# Designing a minibinder against a DUF192 domain

The target was a DUF192 domain-containing protein from an unclassified member of the Actinomycetota, possibly one domain of a longer chain. Its site consisted of a short helical stretch and several neighbouring loops.

Target sequence: MPEVLAAFPRADILVSGETWTVVIADTPALRSQGLMGVSDLGDLDGMLFVFEADTTVGFWMKDTLIPLDVALFGAEGTLVDLLAMVPCADDPCPTYHPSGRYRYALESAPGAFEGLEPLELVVP

Starting binder, 67 residues: MSEETKKLLKEFYPYASKVFKEFGKSKELLEKEWKDFEYYVEEFGKDKSLEEIYAFFLVRLEFWLKR

Predicted starting complex, target first:
């Protein structure tokens, strides 16, 4: 696990029935930090962003060093959107906007969600 | 953007300016980073609480100082 993520809680979740080991971003500070400055996920499958209510908040890749795919899920774990995001170290950095309201965002390596049909999330 | 958010931003910039001077960072770097921060708040701030905007500012400030 990257040392910069040491303050993030770890958890196992189910992604289309498979166990994923992730870090949890469930506070404003953790969500704001995200994966900024991370060059490698190490032994993690990703980062799960958790919101207290459904949101339409988009994604900004400023100072994110690696490409990421993000899957957006509703409160019941049904897929809302899937976005491919590119790293950005300097302005202007692109913004990515969800196609609908979501409760969970799961960021992982590019291609991590390929072949997962249906793509579903269960947070135990 | 809400009036509370505008008030918060008016407090953030002087604080960041003071910290930049104390760490020997250029005003030009601050102004560049501040434009990006304001852009983000204008684009995404309507879906964020004041607590979230404050947290984001602090995270960004720490990152700016390490550059």
């Amino acid at each position: 696990m990257p040392e910069v993520l040491a303050a993030f809680p770890r958890a196992d979740i189910l992604v289309s029935g498979e166990t994923w080991t992730v870090v949890i971003a469930d506070t404003p500070a953790l969500r704001s930090q995200g994966l900024m400055g991370v060059s490698d996920l190490g032994d993690l499958d990703g980062m799960l962003f958790v919101f207290e209510a459904d949101t339409t908040v988009g994604f900004w890749m400023k100072d994110t060093l690696i490409p990421l795919d993000v899957a957006l899920f509703g409160a019941e774990g049904t897929l809302v959107d899937l976005l491919a995001m590119v790293p950005c170290a300097d302005d202007p950095c692109p913004t990515y906007h969800p196609s609908g309201r979501y409760r969970y965002a799961l960021e992982s390596a590019p291609g991590a969600f390929e072949g997962l049909e249906p793509l579903e999330l269960v947070v135990p | 953007m809400s009036e509370e958010t505008k008030k918060l931003l008016k407090e953030f910039y002087p604080y960041a300016s003071k910290v930049f001077k104390e760490f020997g960072k250029s005003k030009e770097l601050l102004e560049k980073e501040w434009k990006d921060f304001e852009y983000y708040v204008e684009e995404f701030g309507k879906d964020k609480s004041l607590e979230e905007i404050y947290a984001f500012f602090l995270v960004r400030l720490e990152f700016w100082l390490k550059r």

The target's helical stretch ran from Pro28 to Gln33, and its loops supplied Met36, Gly37, Thr55 to Asp63, and residues from Asp91 to Arg101. All structures here were modelled, and every effect on binding is a prediction, not a measurement.

Each step mutated the parent sequence, meaning the best binder so far. The starting design could not be placed on the target with confidence.

## Helix 2 and the binder's C-terminus

In step 1, D36N+Y39H+R67K was expected to raise affinity. A defined complex emerged, with Asn36 of binder helix 2 packing against target Trp60 and Asp91 and hydrogen bonding to the latter. Binder His39 grazed target Cys93 and Thr95, while the terminal Lys67 formed a salt bridge with target Asp63, despite the like charge of target Lys62 nearby. Removing a negative charge beside Asp91 plausibly helped, though no mutation was tested alone. This variant became the parent sequence.

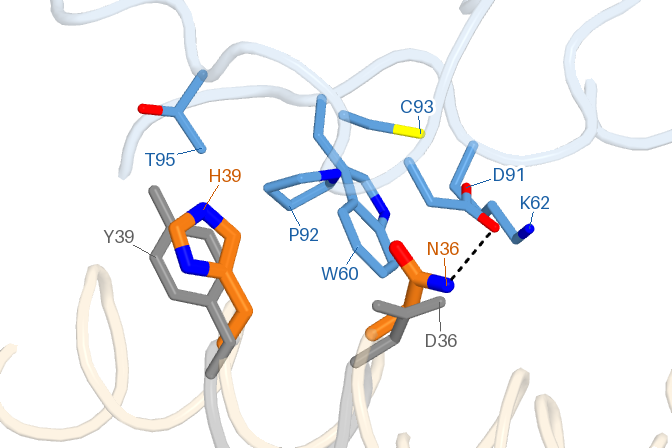
D36N+Y39H near target Trp60, Asp91, Cys93 and Thr95, with old side chains gray, new ones orange and target residues blue. Dashes in these pictures mark polar contacts in a single prediction; some don't hold up in repeat predictions, and the text doesn't count them.

With E43Q introduced in step 2, predicted affinity fell sharply. Glu43 of binder helix 2 had rested against target Thr95, and the glutamine variant had no reliable placement. Glutamine keeps the shape but drops the charge, suggesting that the carboxylate mattered, although packing alone does not explain why.

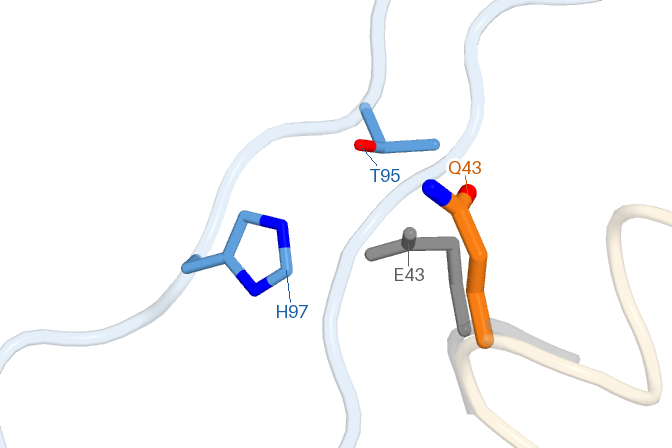
E43Q beside target Thr95 and His97.

In step 3, E43Q+K67R was likely detrimental to binding. The model was again uncertain, with no trustworthy counterpart to the binder's Glu43 packing or Lys67 salt bridge. Arginine retains the positive charge, but it did not make up for E43Q.

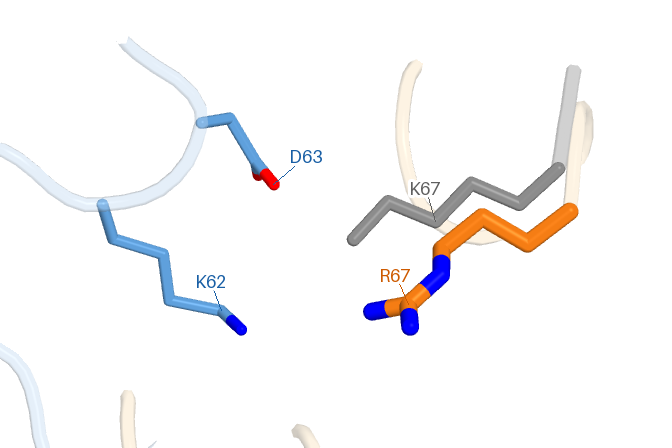
K67R beside target Lys62 and Asp63.

## Helix 3 and its surroundings

Step 4, K48A+A55W+R60M, was predicted to stabilize the complex. In binder helix 3, Trp55 reached target Pro28 and Ala29, where alanine had met only Pro28. Binder Met60 gave up arginine's salt bridge to target Asp63, but packed against target Trp60 as well as Met36. Binder loop position 48 still only brushed target Val57.

Elsewhere, binder Asn36 and Tyr40 gained hydrogen bonds to the backbones of target Cys93 and Gly58, respectively, and binder Asp47 settled against target Thr56. Broader nonpolar contact may explain the gain. All three mutations were carried forward.

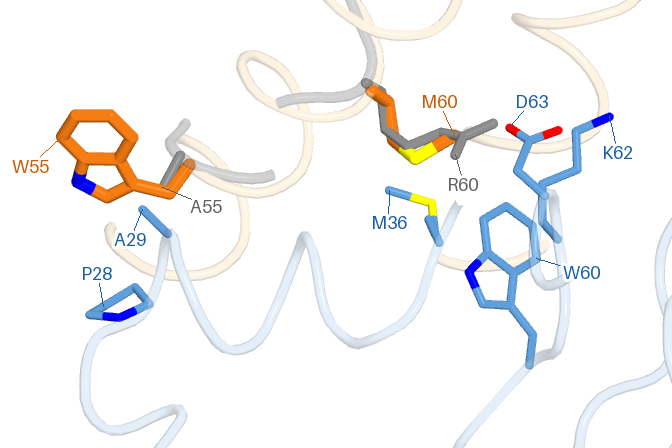
R60M and A55W among target Pro28, Ala29, Met36 and Trp60.

The F37W+V59A variant of step 5 was a much weaker predicted binder and lacked a dependable binding mode. Binder Val59 had fitted against target Ala29, Ser32 and Gln33, whereas binder Phe37 had scarcely reached target Trp60. Alanine may have left a gap, or the larger ring may have crowded helix 2.

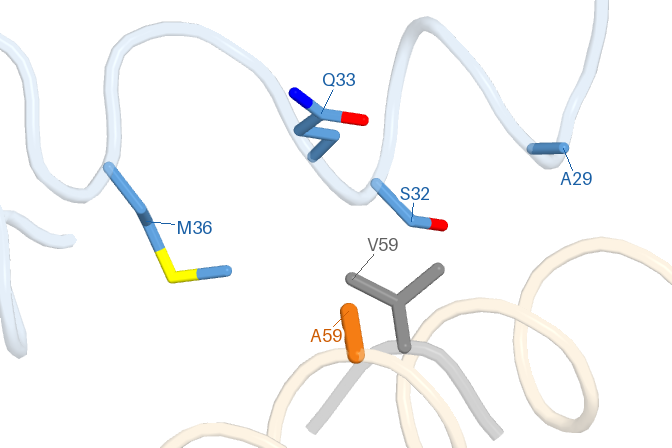
V59A facing target Ala29, Ser32 and Gln33.

In step 6, E33G+V59P+K67E was expected to lower affinity greatly, and no convincing complex formed. It removed the binder side chains that paired with target Lys62 (Glu33) and Asp63 (Lys67), and replaced Val59 with proline. Glycine and proline also tend to destabilize helices, so several causes were possible.

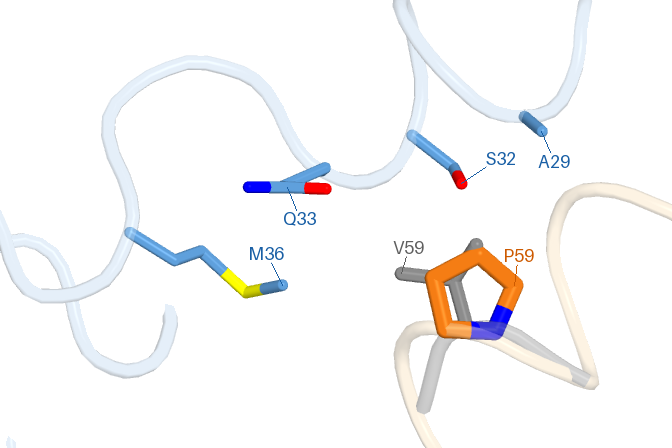
V59P facing target Ala29, Ser32 and Gln33.

With K32M+E43D+M60F in step 7, modelled affinity dropped steeply and the binder's position became uncertain. Methionine could not reproduce binder Lys32's salt bridge to target Asp91. Aspartate shortened binder Glu43, which by then hydrogen bonded to target His97, and a rigid ring replaced the flexible binder Met60. Any of these could have contributed.

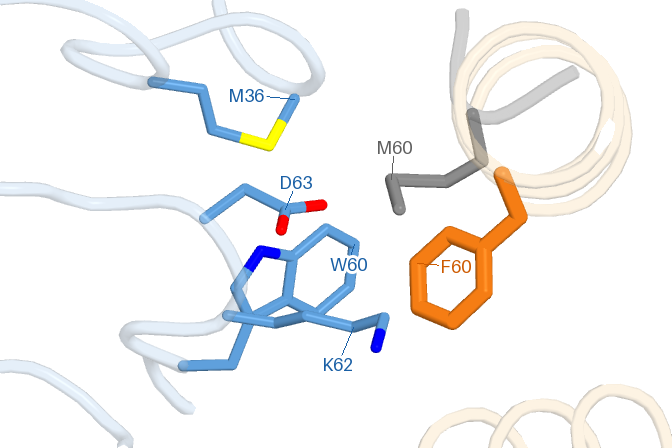
M60F near target Met36 and Trp60.

In step 8, W64M was likely very harmful to binding. Trp64 of binder helix 3 had made no consistent target contact, so the contacts do not explain why the variant lost its defined placement. The ring may have supported the binder's own fold.

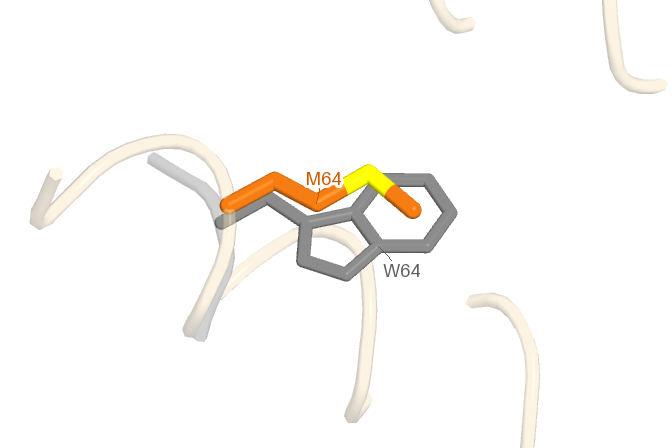
W64M, with no target residue close enough to be drawn.

## Helix 2 along the target's loops

Step 9, N36H+E43D, was predicted to destabilize the complex severely. Binder His36 packed against target Asp91 and Pro92 but lacked asparagine's hydrogen bonds to Asp91 and Cys93. Binder Asp43 hydrogen bonded to target Thr95 instead of His97. Binder His39, Tyr40 and Asp47 also lost contacts, suggesting that this polar network depended on precise side-chain geometry.

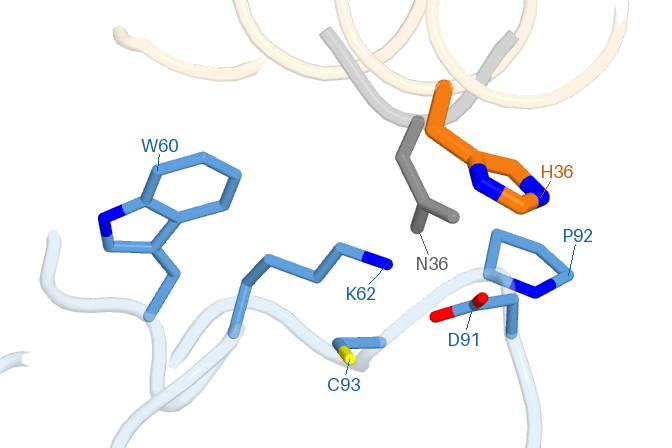
N36H near target Asp91, Pro92 and Cys93.

The Y40V+F44M+W55Y variant of step 10 was a far weaker binder in the prediction, with no settled position. Valine could not supply binder Tyr40's hydrogen bond to the target Gly58 backbone. The rings of binder Phe44, against target Gly58, Thr95 and His97, and binder Trp55, against target Pro28 and Ala29, were replaced too, so the cause remained unresolved.

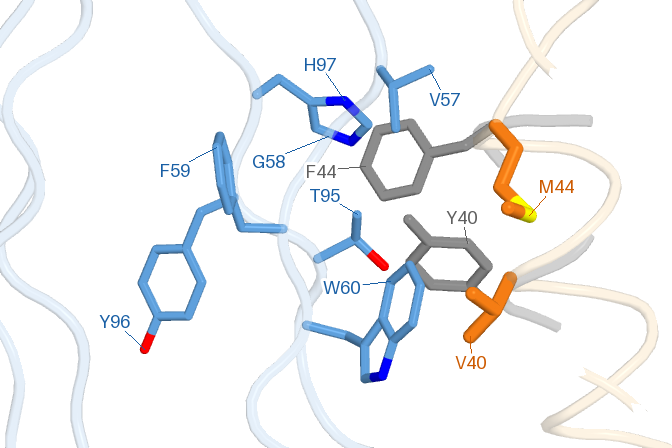
F44M and Y40V near target Gly58, Trp60, Thr95 and His97.

In step 11, F44G was expected to raise affinity. Binder position 44 traded phenylalanine's packing for a backbone-to-backbone hydrogen bond with target Gly58, probably because removing the side chain let the two main chains approach. Binder Tyr40 gained packing against target Gly58 and Thr95, and binder Lys32 against target Asp91, while binder Glu43 and Asp47 lost some. Gly44 entered the parent sequence.

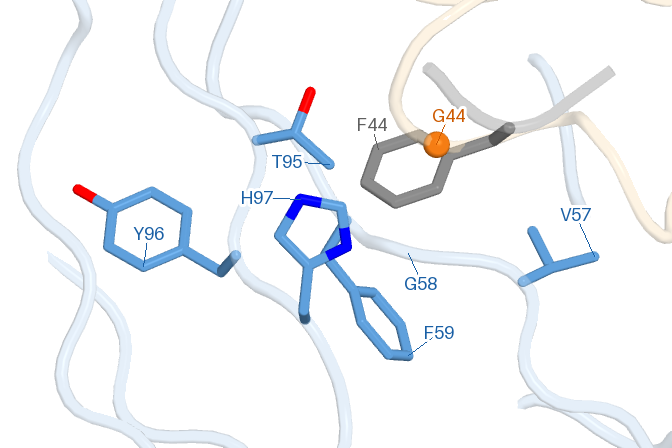
F44G near target Gly58, Thr95 and His97.

With K32R+E52D+M60P introduced in step 12, computed affinity fell heavily and no reliable complex remained. Arginine and aspartate preserved the charges that binder Lys32 and Glu52 had offered to target Asp91 and Arg31, but changed their reach. Proline removed the methionine lying against target Met36 and Trp60 and may have distorted helix 3.

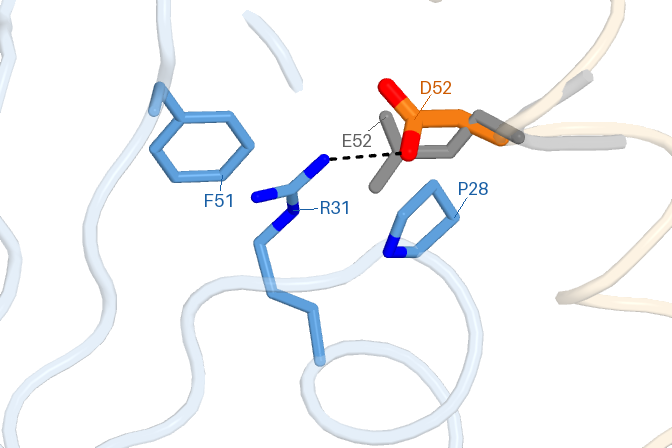
E52D near target Pro28 and Arg31.

In step 13, F37R+Y40G+F56M was likely highly detrimental to binding, and the binder could not be confidently positioned. It stripped away binder Tyr40's hydrogen bond and packing, replaced binder Phe56 against target Ser32 and Trp60, and put a charge at binder position 37. Losing three aromatic rings could have harmed both interface and fold.

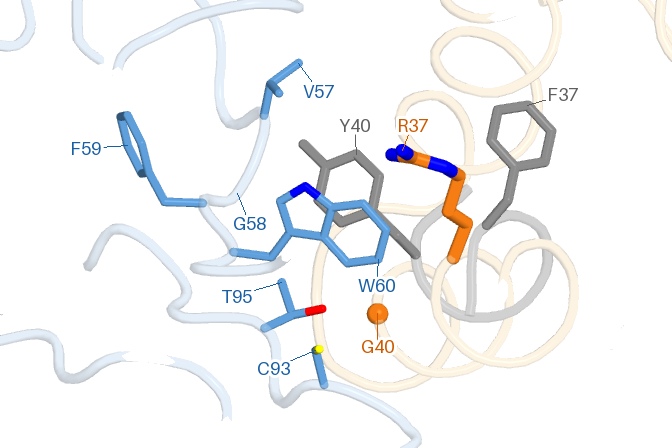
Y40G and F37R near target Gly58, Trp60 and Thr95, with the variant laid onto the parent's pose.

## Helix 3 from target Pro28 to Asp63

Step 14, A48G+M60F, was predicted to destabilize the complex greatly. Binder Phe60 still met target Met36 and Trp60 and added Lys62, while binder Gly48 stayed marginal to target Val57. However, binder Tyr40 lost its packing on target Gly58, and binder Val59 on target Ala29. The ring may have nudged the helices out of place, or glycine may have loosened the loop.

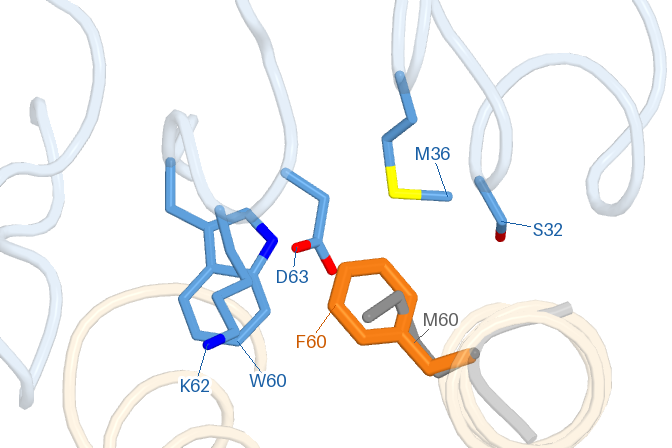
M60F among target Met36, Trp60 and Lys62.

The F56L+F63W variant of step 15 was a stronger predicted binder. Binder Phe63 had touched only target Met36, whereas Trp63 also covered Gly37 and Asp63 and hydrogen bonded to Asp63, as an indole NH can and a phenyl ring cannot. Binder Leu56 gave up contact with target Trp60, but kept packing against target Ser32 and hydrogen bonded to it through the backbone. Although binder Tyr40 slipped off target Thr95, the new bonds plausibly compensated. Both mutations were kept.

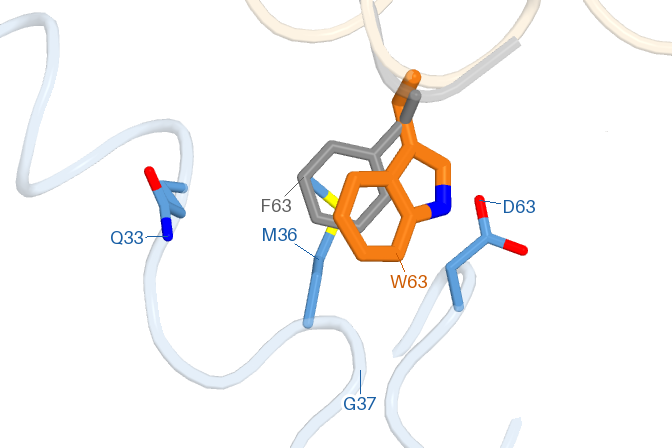
F63W near target Met36, Gly37 and Asp63.

In step 16, F20A+E52D was expected to lower affinity substantially. Binder Asp52 retained glutamate's packing on target Pro28 and salt bridge to Arg31, and position 20 in binder helix 1 had no lasting target contact either way. Binder Met60 shifted from target Met36 toward Lys62, and binder Tyr40 regained target Thr95. These small changes hardly explain the loss, which may reflect weaker packing within the binder without Phe20.

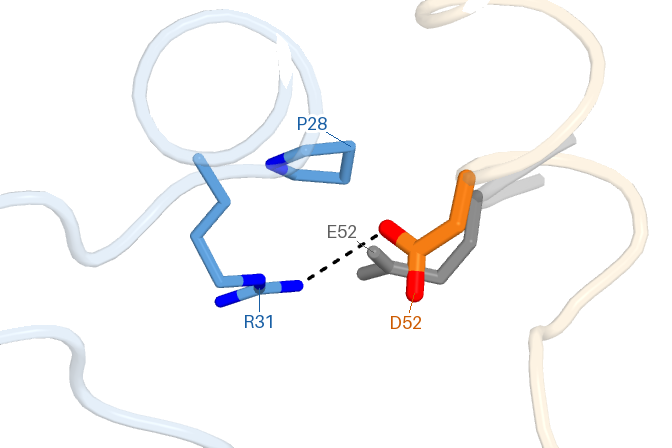
E52D beside target Pro28 and Arg31.

## The whole interface

The best design came from step 15 and combined steps 1, 4, 11 and 15. Its interface was confidently modelled, and its predicted binding far exceeded that of the start.

Final binder: MSEETKKLLKEFYPYASKVFKEFGKSKELLEKEWKNFEHYVEEGGKDASLEEIYWLFLVMLEWWLKK

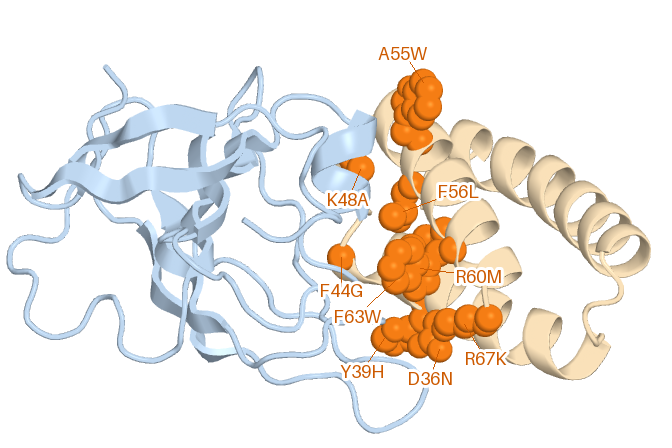
The final complex, with the target pale blue, the binder pale orange and side chains that differ from the start as orange spheres.

Along binder helix 2, the predictions favor a positive Lys32 and a neutral, hydrogen-bonding Asn36 at target Asp91, and an acidic Glu33 at target Lys62. At the backbone of target Gly58, they favor binder Tyr40's hydroxyl and the close approach allowed by binder Gly44. Binder Asp47 adds hydrogen bonds to target Thr56.

Along helix 3, they favor nonpolar side chains: binder Trp55, Leu56 and Val59 against the target helix, flexible Met60 against target Met36 and Trp60, and Trp63 reaching target Asp63. Binder Glu52 and Lys67 flank these with salt bridges to target Arg31 and Asp63.

The predictions argue against neutralizing binder Glu43 or replacing binder Trp64 with methionine, each tested alone. Less certainly, since the mutations came in groups, they disfavor proline in helix 3, phenylalanine at binder position 60, shortened acids at 43 and 52, and removal of the binder's Tyr40 or Phe20.